# Recognition of an eel interferon by a helical minibinder

The starting design was a 67-residue minibinder, two helices joined by a loop, lying against the helices of an interferon a3-like protein from Anguilla. All structures and changes in binding described here were computed, and none was confirmed by measurement.

Target sequence (possibly one domain of the protein): MGGDITDARVHVPFPKTLYTSIHKAQVDDKVKFVHASIDQIIKLFDGNLDAVTWNRLKLEHFLIILDRQSRELQKCVSSASKYEKRLNRYFRKLKKNILKQRKYDAHSWELIRKEVLRHLQRLDLIMAATKTSVN

Starting binder: MTAEEKEKEFLSLIASMISILLSYGAIFLEAIGDNDEESDEETEEIFEEAMEVFDEFEEFLEEVKSQ

Modelled complex:
Amino acid sequence: MGGDITDARVHVPFPKTLYTSIHKAQVDDKVKFVHASIDQIIKLFDGNLDAVTWNRLKLEHFLIILDRQSRELQKCVSSASKYEKRLNRYFRKLKKNILKQRKYDAHSWELIRKEVLRHLQRLDLIMAATKTSVN
Amino acid sequence: MTAEEKEKEFLSLIASMISILLSYGAIFLEAIGDNDEESDEETEEIFEEAMEVFDEFEEFLEEVKSQ
């Protein structure tokens, strides 16, 4: 099989330039970006999950963690992220070109799981790289 | 400690806590593909741990809400 996120038949490239830009941003802008990203992920998982072969208890825990994360991050942000429209456009392409195109089948959800895992790991790296040691 | 230095330290702590919480999200997203019933109990313990960390984060935010 081809690569994890770029198959010739699936054309939703990972938004590397968004992450490059946010890596340089101040902490408050990074937090706004994490909040907007978590919100988009929650909306994506609001789709039809009937076909997944996943452990339903662990899926429920995952969704509770995302919801709690969004609510706590909301307390930290004063305004929307300036990248909100670019994130929205990207996540709309994920929904349209991966989930809707395959009618929310199990394979499309596995592609979504891999893509979202990559986002969560990159968001973690952005926040973990933010330290006061460079003061 | 100057106000600027206090704000930097506050934001650094927030960022570190957010990083930890994001790692729990990634752990569970990876775990949803594992249907091993023995791992359900271990996952529940990790879930309870995650909720405690969220509680600590919330308490921290309330302590500094006066800005």

The binder's first helix laid nonpolar side chains across a surface running from the target's Val27 and Met127 to its Phe62 and Leu117. The loop met the target's Trp54 and Asn55. The second helix followed the target from Lys58 to Cys76, combining hydrophobic packing with salt bridges. Each mutant was made from, and compared with, the best design up to that point, called the parent.

## 1. Positions 22 and 54

The first mutant carried tyrosine in place of Leu22 and valine in place of Phe54. Its predicted effect on binding was an improvement.

In the first helix, Leu22 had rested against the target's Val34, Leu123 and Asp124; tyrosine lay on Leu117, Leu120, Gln121 and Asp124. A ring with a polar tip plausibly suited this partly polar patch. In the second helix, valine kept the target's Arg68 and Gln69 but exchanged Ile65 for Glu72. The whole binder also shifted, so the gain could not be assigned to either residue. This mutant became the parent.

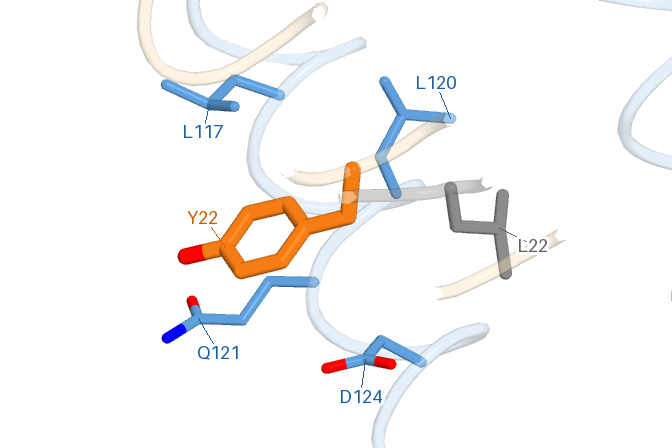
Tyrosine in place of Leu22 beside the target's Leu117, Leu120, Gln121 and Asp124, with the old binder laid onto the new pose, the old side chain gray, the new one orange and target residues blue. Only one of the repeated predictions is pictured each time, with dashes for its possible hydrogen bonds; only those that persist from model to model count as bonds in the text.

## 2. Positions 47 and 50

With aspartate in place of Phe47 and glutamine in place of Ala50, the mutant was predicted to bind far worse.

Phe47, in the second helix, had covered the target's His61, Ile64 and Ile65, whereas aspartate only grazed His61 and Ile65. Glutamine stayed on Ile65 and added a hydrogen bond to the target's Gln69. That bond probably could not offset trading a ring for a charge beside nonpolar side chains. The parent was retained.

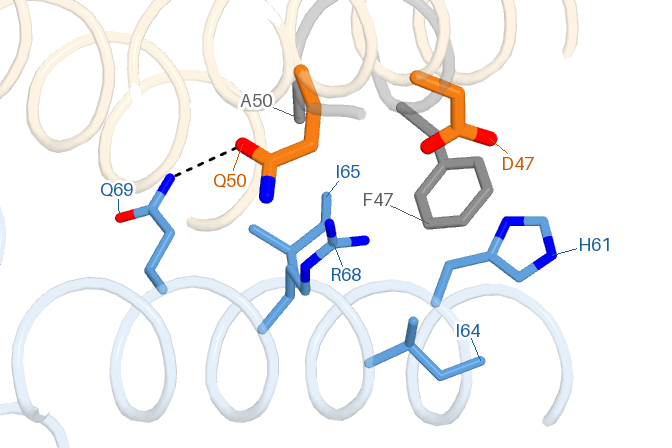
Aspartate in place of Phe47 and glutamine in place of Ala50, with the target's His61, Ile64, Ile65, Arg68 and Gln69.

## 3. Positions 17 and 22

What histidine in place of Met17 and serine in place of Tyr22 did to computed binding was reduce it.

Met17 had lain against the target's Gln69 and Leu73, its backbone hydrogen-bonded to Gln69; histidine found no lasting partner. Serine bonded to Gln69 and touched Leu123 and Asp124, but gave up the target's Leu117, Leu120 and Gln121. Either loss of packing could have been responsible, and neither substitution was kept.

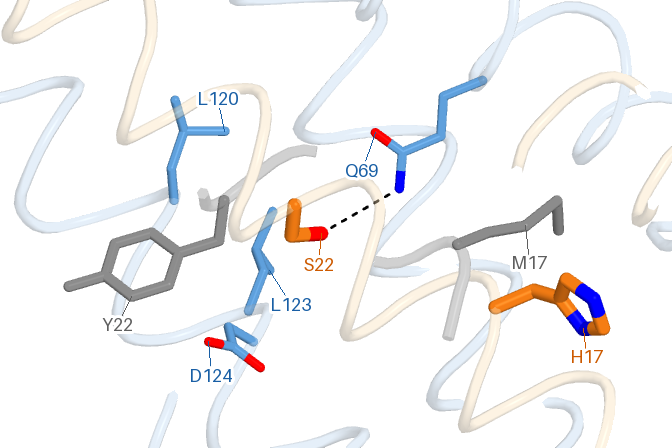
Serine in place of Tyr22 and histidine in place of Met17 near the target's Gln69, Leu120, Leu123 and Asp124, with the old binder laid onto the new pose.

## 4. Positions 22 and 47

Asparagine in place of Tyr22, with serine in place of Phe47, was a probable large impairment in the model.

Asparagine hydrogen-bonded to the target's Gln69 but kept only Asp124 of tyrosine's neighbours. Serine bonded to the target's His61 while leaving Ile64 and Ile65. As in mutants 2 and 3, new hydrogen bonds seemed poor compensation for lost aromatic packing, perhaps because polar groups must shed water to form them. The parent stood.

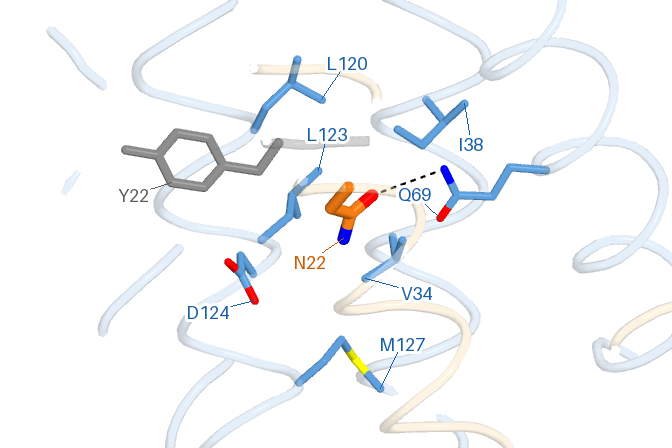
Asparagine in place of Tyr22 among the target's Val34, Ile38, Gln69, Leu120, Leu123, Asp124 and Met127.

## 5. Positions 18 and 32

Given threonine in place of Ile18 and proline in place of Ile32, the binder was predicted to hold the target better.

Ile18, in the first helix, had reached the target's Val34, Leu123, Asp124 and Met127; threonine kept only Met127, so its contacts offered no explanation. In the loop, proline preserved the packing on the target's Trp54 and Arg113 and made a backbone hydrogen bond with Asn55. The binder's Asp34 also bonded to the target's Lys58. Proline restricts backbone rotation and may have steadied the loop, although its contribution was not isolated. This mutant became the parent.

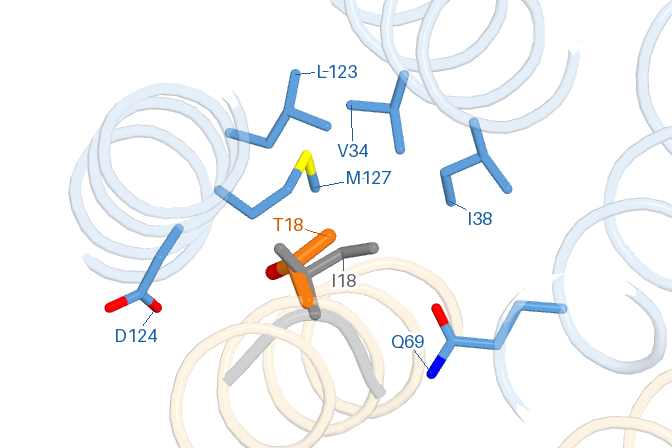
Threonine in place of Ile18, with the target's Val34, Ile38, Gln69, Leu123, Asp124 and Met127.

## 6. Positions 28 and 32

Relative to the new parent, methionine in place of Phe28 and glycine in place of Pro32 reduced predicted binding.

Late in the first helix, methionine met the same target residues as the ring had: Lys58, Leu59 and Phe62. Glycine only brushed the target's Thr53, Trp54 and Asn55, losing proline's packing and backbone bond. A looser loop, a less rigid residue 28, or both may have been the cause. Both substitutions were dropped.

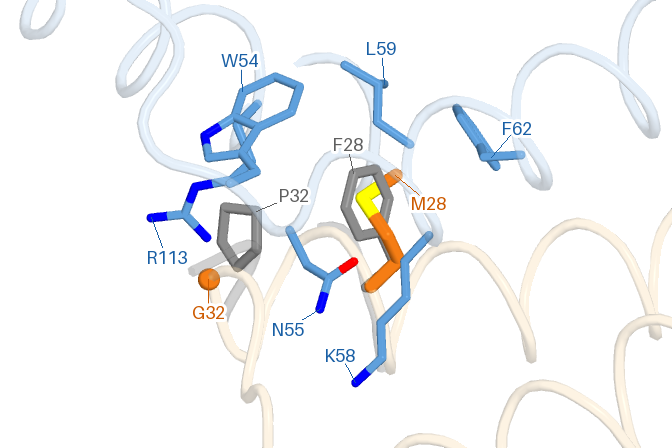
Methionine in place of Phe28 and glycine in place of Pro32, with the target's Trp54, Asn55, Lys58, Leu59, Phe62 and Arg113.

## 7. Positions 35 and 61

Tyrosine in place of Asn35, with isoleucine in place of Leu61, was a probable wash for modelled binding.

The loop's Asn35 had hydrogen-bonded to the target's Asn55; tyrosine leaned on that residue and bonded to the backbone of Trp54 instead. Near the end of the second helix, isoleucine kept the target's Cys76 but not Lys75. These seemed roughly even exchanges, and the parent remained.

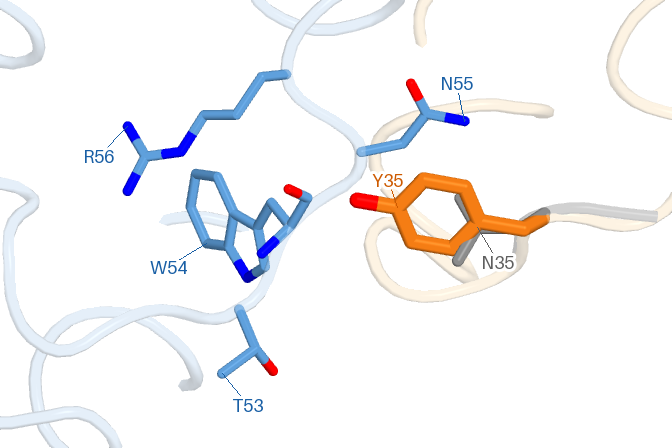
Tyrosine in place of Asn35 beside the target's Thr53, Trp54, Asn55 and Arg56.

## 8. Positions 12 and 58

With proline in place of Ser12 and tyrosine in place of Glu58, the mutant was expected to bind far worse.

Proline lost serine's contact with the target's Lys131. It also sat within the first helix, where its missing amide hydrogen could have disturbed the fold. Tyrosine stayed against the target's Glu72, removing a close pairing of like charges but also the salt bridge to Arg68. The two effects could not be separated, and the mutant was discarded.

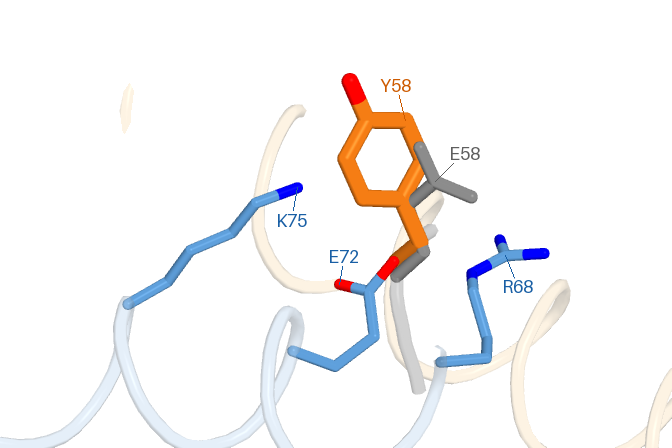
Tyrosine in place of Glu58, with the target's Arg68, Glu72 and Lys75.

## 9. Positions 19 and 39

What glycine in place of Ser19 and glutamate in place of Ser39 did to predicted binding was essentially nothing.

Residue 19, in the first helix, scarcely reached the target's Asp124 in either form. Early in the second helix, glutamate turned a hydrogen bond with the target's Lys58 into a salt bridge. The binder's Asp40 already paired with that lysine, so another acid may have added little. The parent was kept.

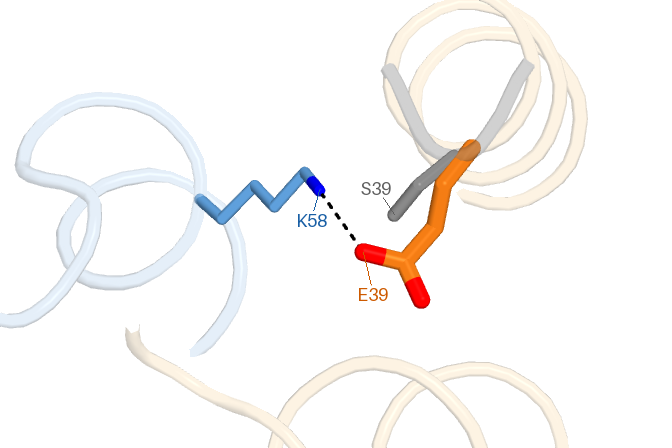
Glutamate in place of Ser39 beside the target's Lys58.

## 10. Positions 19 and 58

Methionine in place of Ser19, with aspartate in place of Glu58, had a computed effect close to neutral.

Methionine, too, only skimmed the target's Asp124. Aspartate remained near the target's Glu72 and formed its salt bridge with Lys75 instead of Arg68. Either basic neighbour could apparently serve an acid here. The parent was unchanged.

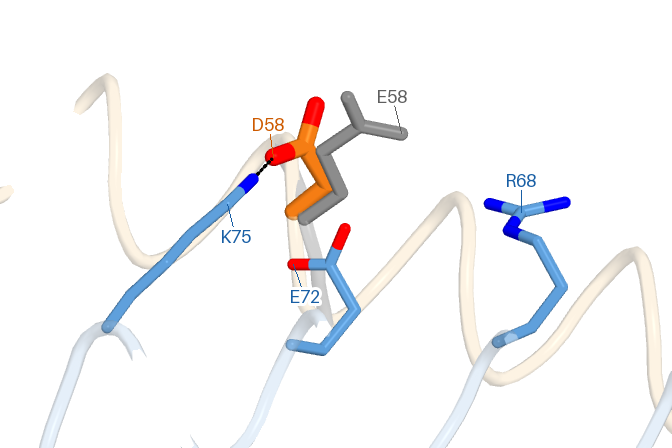
Aspartate in place of Glu58, with the target's Arg68, Glu72 and Lys75.

## 11. Positions 11 and 40

The mutant with isoleucine in place of Leu11 and asparagine in place of Asp40 was predicted to bind about as well as the parent.

Isoleucine preserved the first helix's contacts with the target's Val27, Thr130 and Val134, and added Lys131. Asparagine replaced the salt bridge to the target's Lys58 with a hydrogen bond, suggesting that a neutral partner sufficed there. Neither was carried forward.

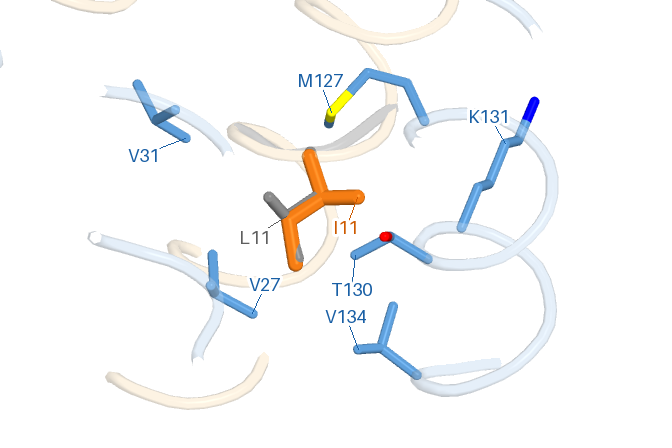
Isoleucine in place of Leu11 among the target's Val27, Val31, Met127, Thr130, Lys131 and Val134.

## 12. Positions 10 and 48

Alanine in place of Phe10 and lysine in place of Glu48 did essentially nothing to modelled binding.

Alanine gave up the ring's contacts with the target's Val31 and Cys76, which therefore appeared dispensable. Residue 48, in the second helix, had no persistent target partner with either charge. The parent stayed.

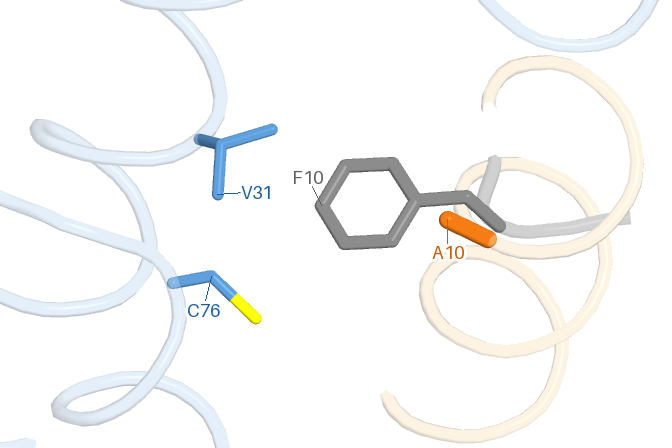
Alanine in place of Phe10, with the target's Val31 and Cys76.

## 13. Positions 11 and 29

For asparagine in place of Leu11 and valine in place of Leu29, the prediction was an impairment.

Asparagine still touched the target's Val27 and Thr130 but lost Val134. At the end of the first helix, valine kept the target's Leu117 and the backbone bond to Arg113, on which it now also rested, but fell short of Phe62 and Val116. Thinner hydrophobic coverage at either site could account for the result. The mutant was set aside.

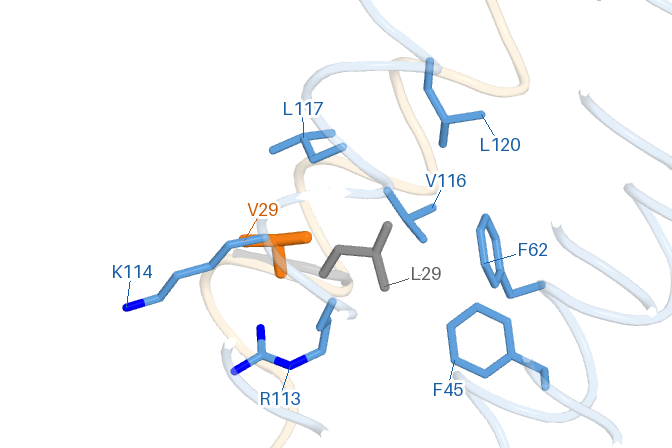
Valine in place of Leu29 among the target's Phe45, Phe62, Arg113, Lys114, Val116, Leu117 and Leu120.

## 14. Positions 19 and 32

With lysine in place of Ser19 and tryptophan in place of Pro32, the binder was expected to engage the target less well.

Lysine made no salt bridge with the target's Asp124, remaining at its fringe. Tryptophan lay on the target's Trp54, Glu110 and Arg113 but lacked the backbone bond to Asn55. Since position 19 had tolerated glycine and methionine, the loop substitution was the likelier cause. The parent was retained.

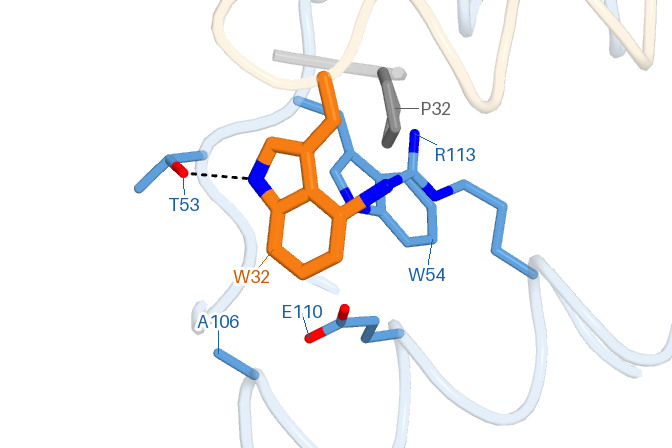
Tryptophan in place of Pro32, with the target's Thr53, Trp54, Ala106, Glu110 and Arg113.

## 15. Positions 10 and 28

Placing methionine at both Phe10 and Phe28 reduced computed binding relative to the parent.

Met10 only grazed the target's Val31. Met28 again kept the target's Lys58, Leu59 and Phe62, but the binder's nearby Tyr24, Glu30 and Pro32 lost hydrogen bonds to the target. Because removing Phe10 had been tolerated in mutant 12, suspicion fell on position 28, where a rigid ring may brace its neighbours. Neither substitution was adopted.

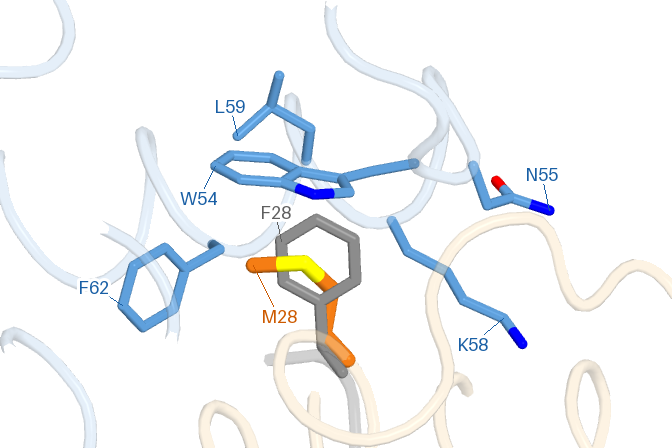
Methionine in place of Phe28, with the target's Trp54, Asn55, Lys58, Leu59 and Phe62.

## 16. Positions 43 and 54

Alanine in place of Thr43, with phenylalanine in place of Val54, was predicted to be a wash.

Alanine, like threonine, rested on the target's Lys58. The restored phenylalanine returned to the target's Ile65, Arg68 and Gln69, leaving Glu72. This tolerance hinted that Tyr22 had supplied the gain in mutant 1, although the surrounding sequence now differed. The parent remained.

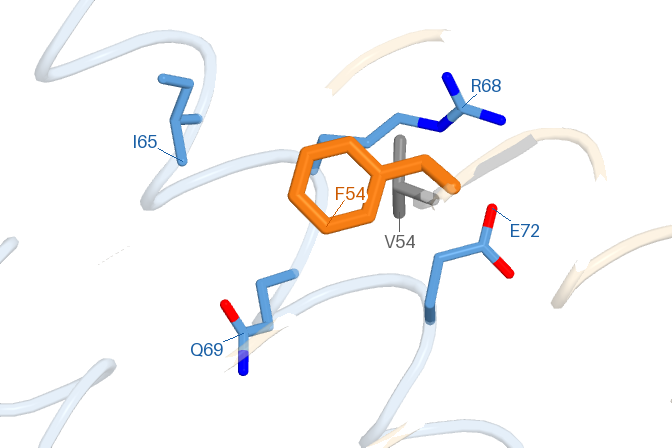
Phenylalanine in place of Val54, with the target's Ile65, Arg68, Gln69 and Glu72.

## 17. Positions 21 and 32

The mutant with phenylalanine in place of Leu21 and valine in place of Pro32 was predicted to bind far worse.

Leu21, midway along the first helix, had nestled among the target's Ile38, Phe62, Leu66, Gln69 and Leu120; phenylalanine touched only Gln69. Valine preserved proline's contacts, including the backbone bond, and added the target's Lys58 and Leu59. The likelier explanation was therefore a ring too bulky for leucine's pocket. The mutant was discarded.

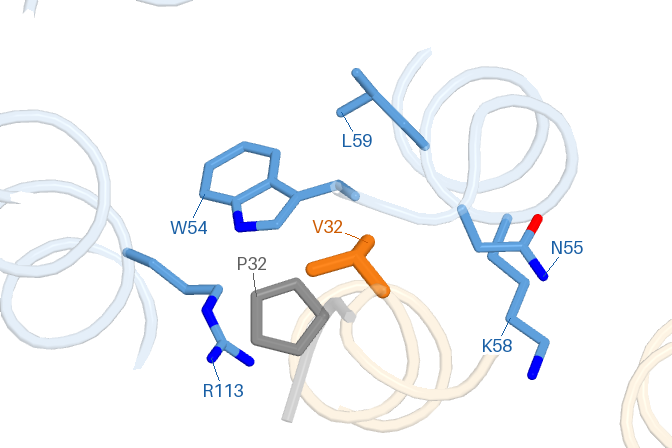
Valine in place of Pro32, with the target's Trp54, Asn55, Lys58, Leu59 and Arg113.

## What the target favored

The best design was mutant 5, carrying Thr18, Tyr22, Pro32 and Val54. It was predicted to bind far better than the starting design, with a confidently modelled interface.

Final binder: MTAEEKEKEFLSLIASMTSILYSYGAIFLEAPGDNDEESDEETEEIFEEAMEVVDEFEEFLEEVKSQ

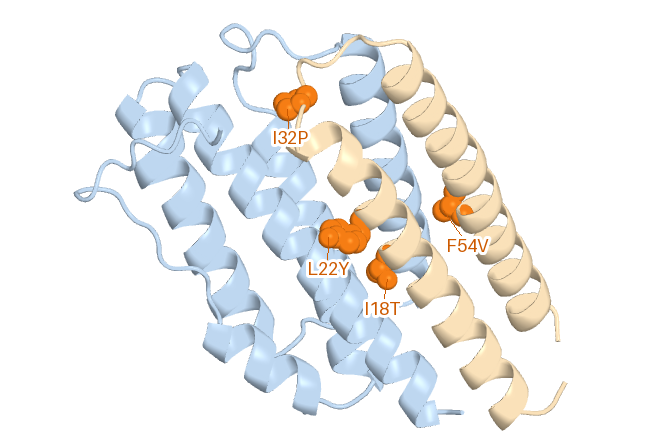
The whole final complex, with the target pale blue, the binder pale orange and side chains that differ from the start as orange spheres.

Because substitutions came in pairs, each positional preference was an inference. The predictions favored a well-fitted hydrophobic core: the binder's Leu21 in the pocket lined by the target's Ile38, Phe62, Leu66 and Leu120, Tyr22 across Leu117 and Leu120, Phe28 against Leu59 and Phe62, and Phe47 over Ile64 and Ile65. Long aliphatic side chains at binder positions 11, 17 and 29 appeared to support it.

They also favored proline at binder position 32, beside the target's Trp54 and Asn55, and an acid at 58, within reach of the target's Arg68 or Lys75. Binder positions 10, 19, 35, 39, 40, 43, 48, 54 and 61 allowed some latitude.

The predictions argued against small polar residues at 22 or 47, even when these made hydrogen bonds, and against a ring at 21, methionine at 28, glycine or tryptophan at 32, and proline within the first helix.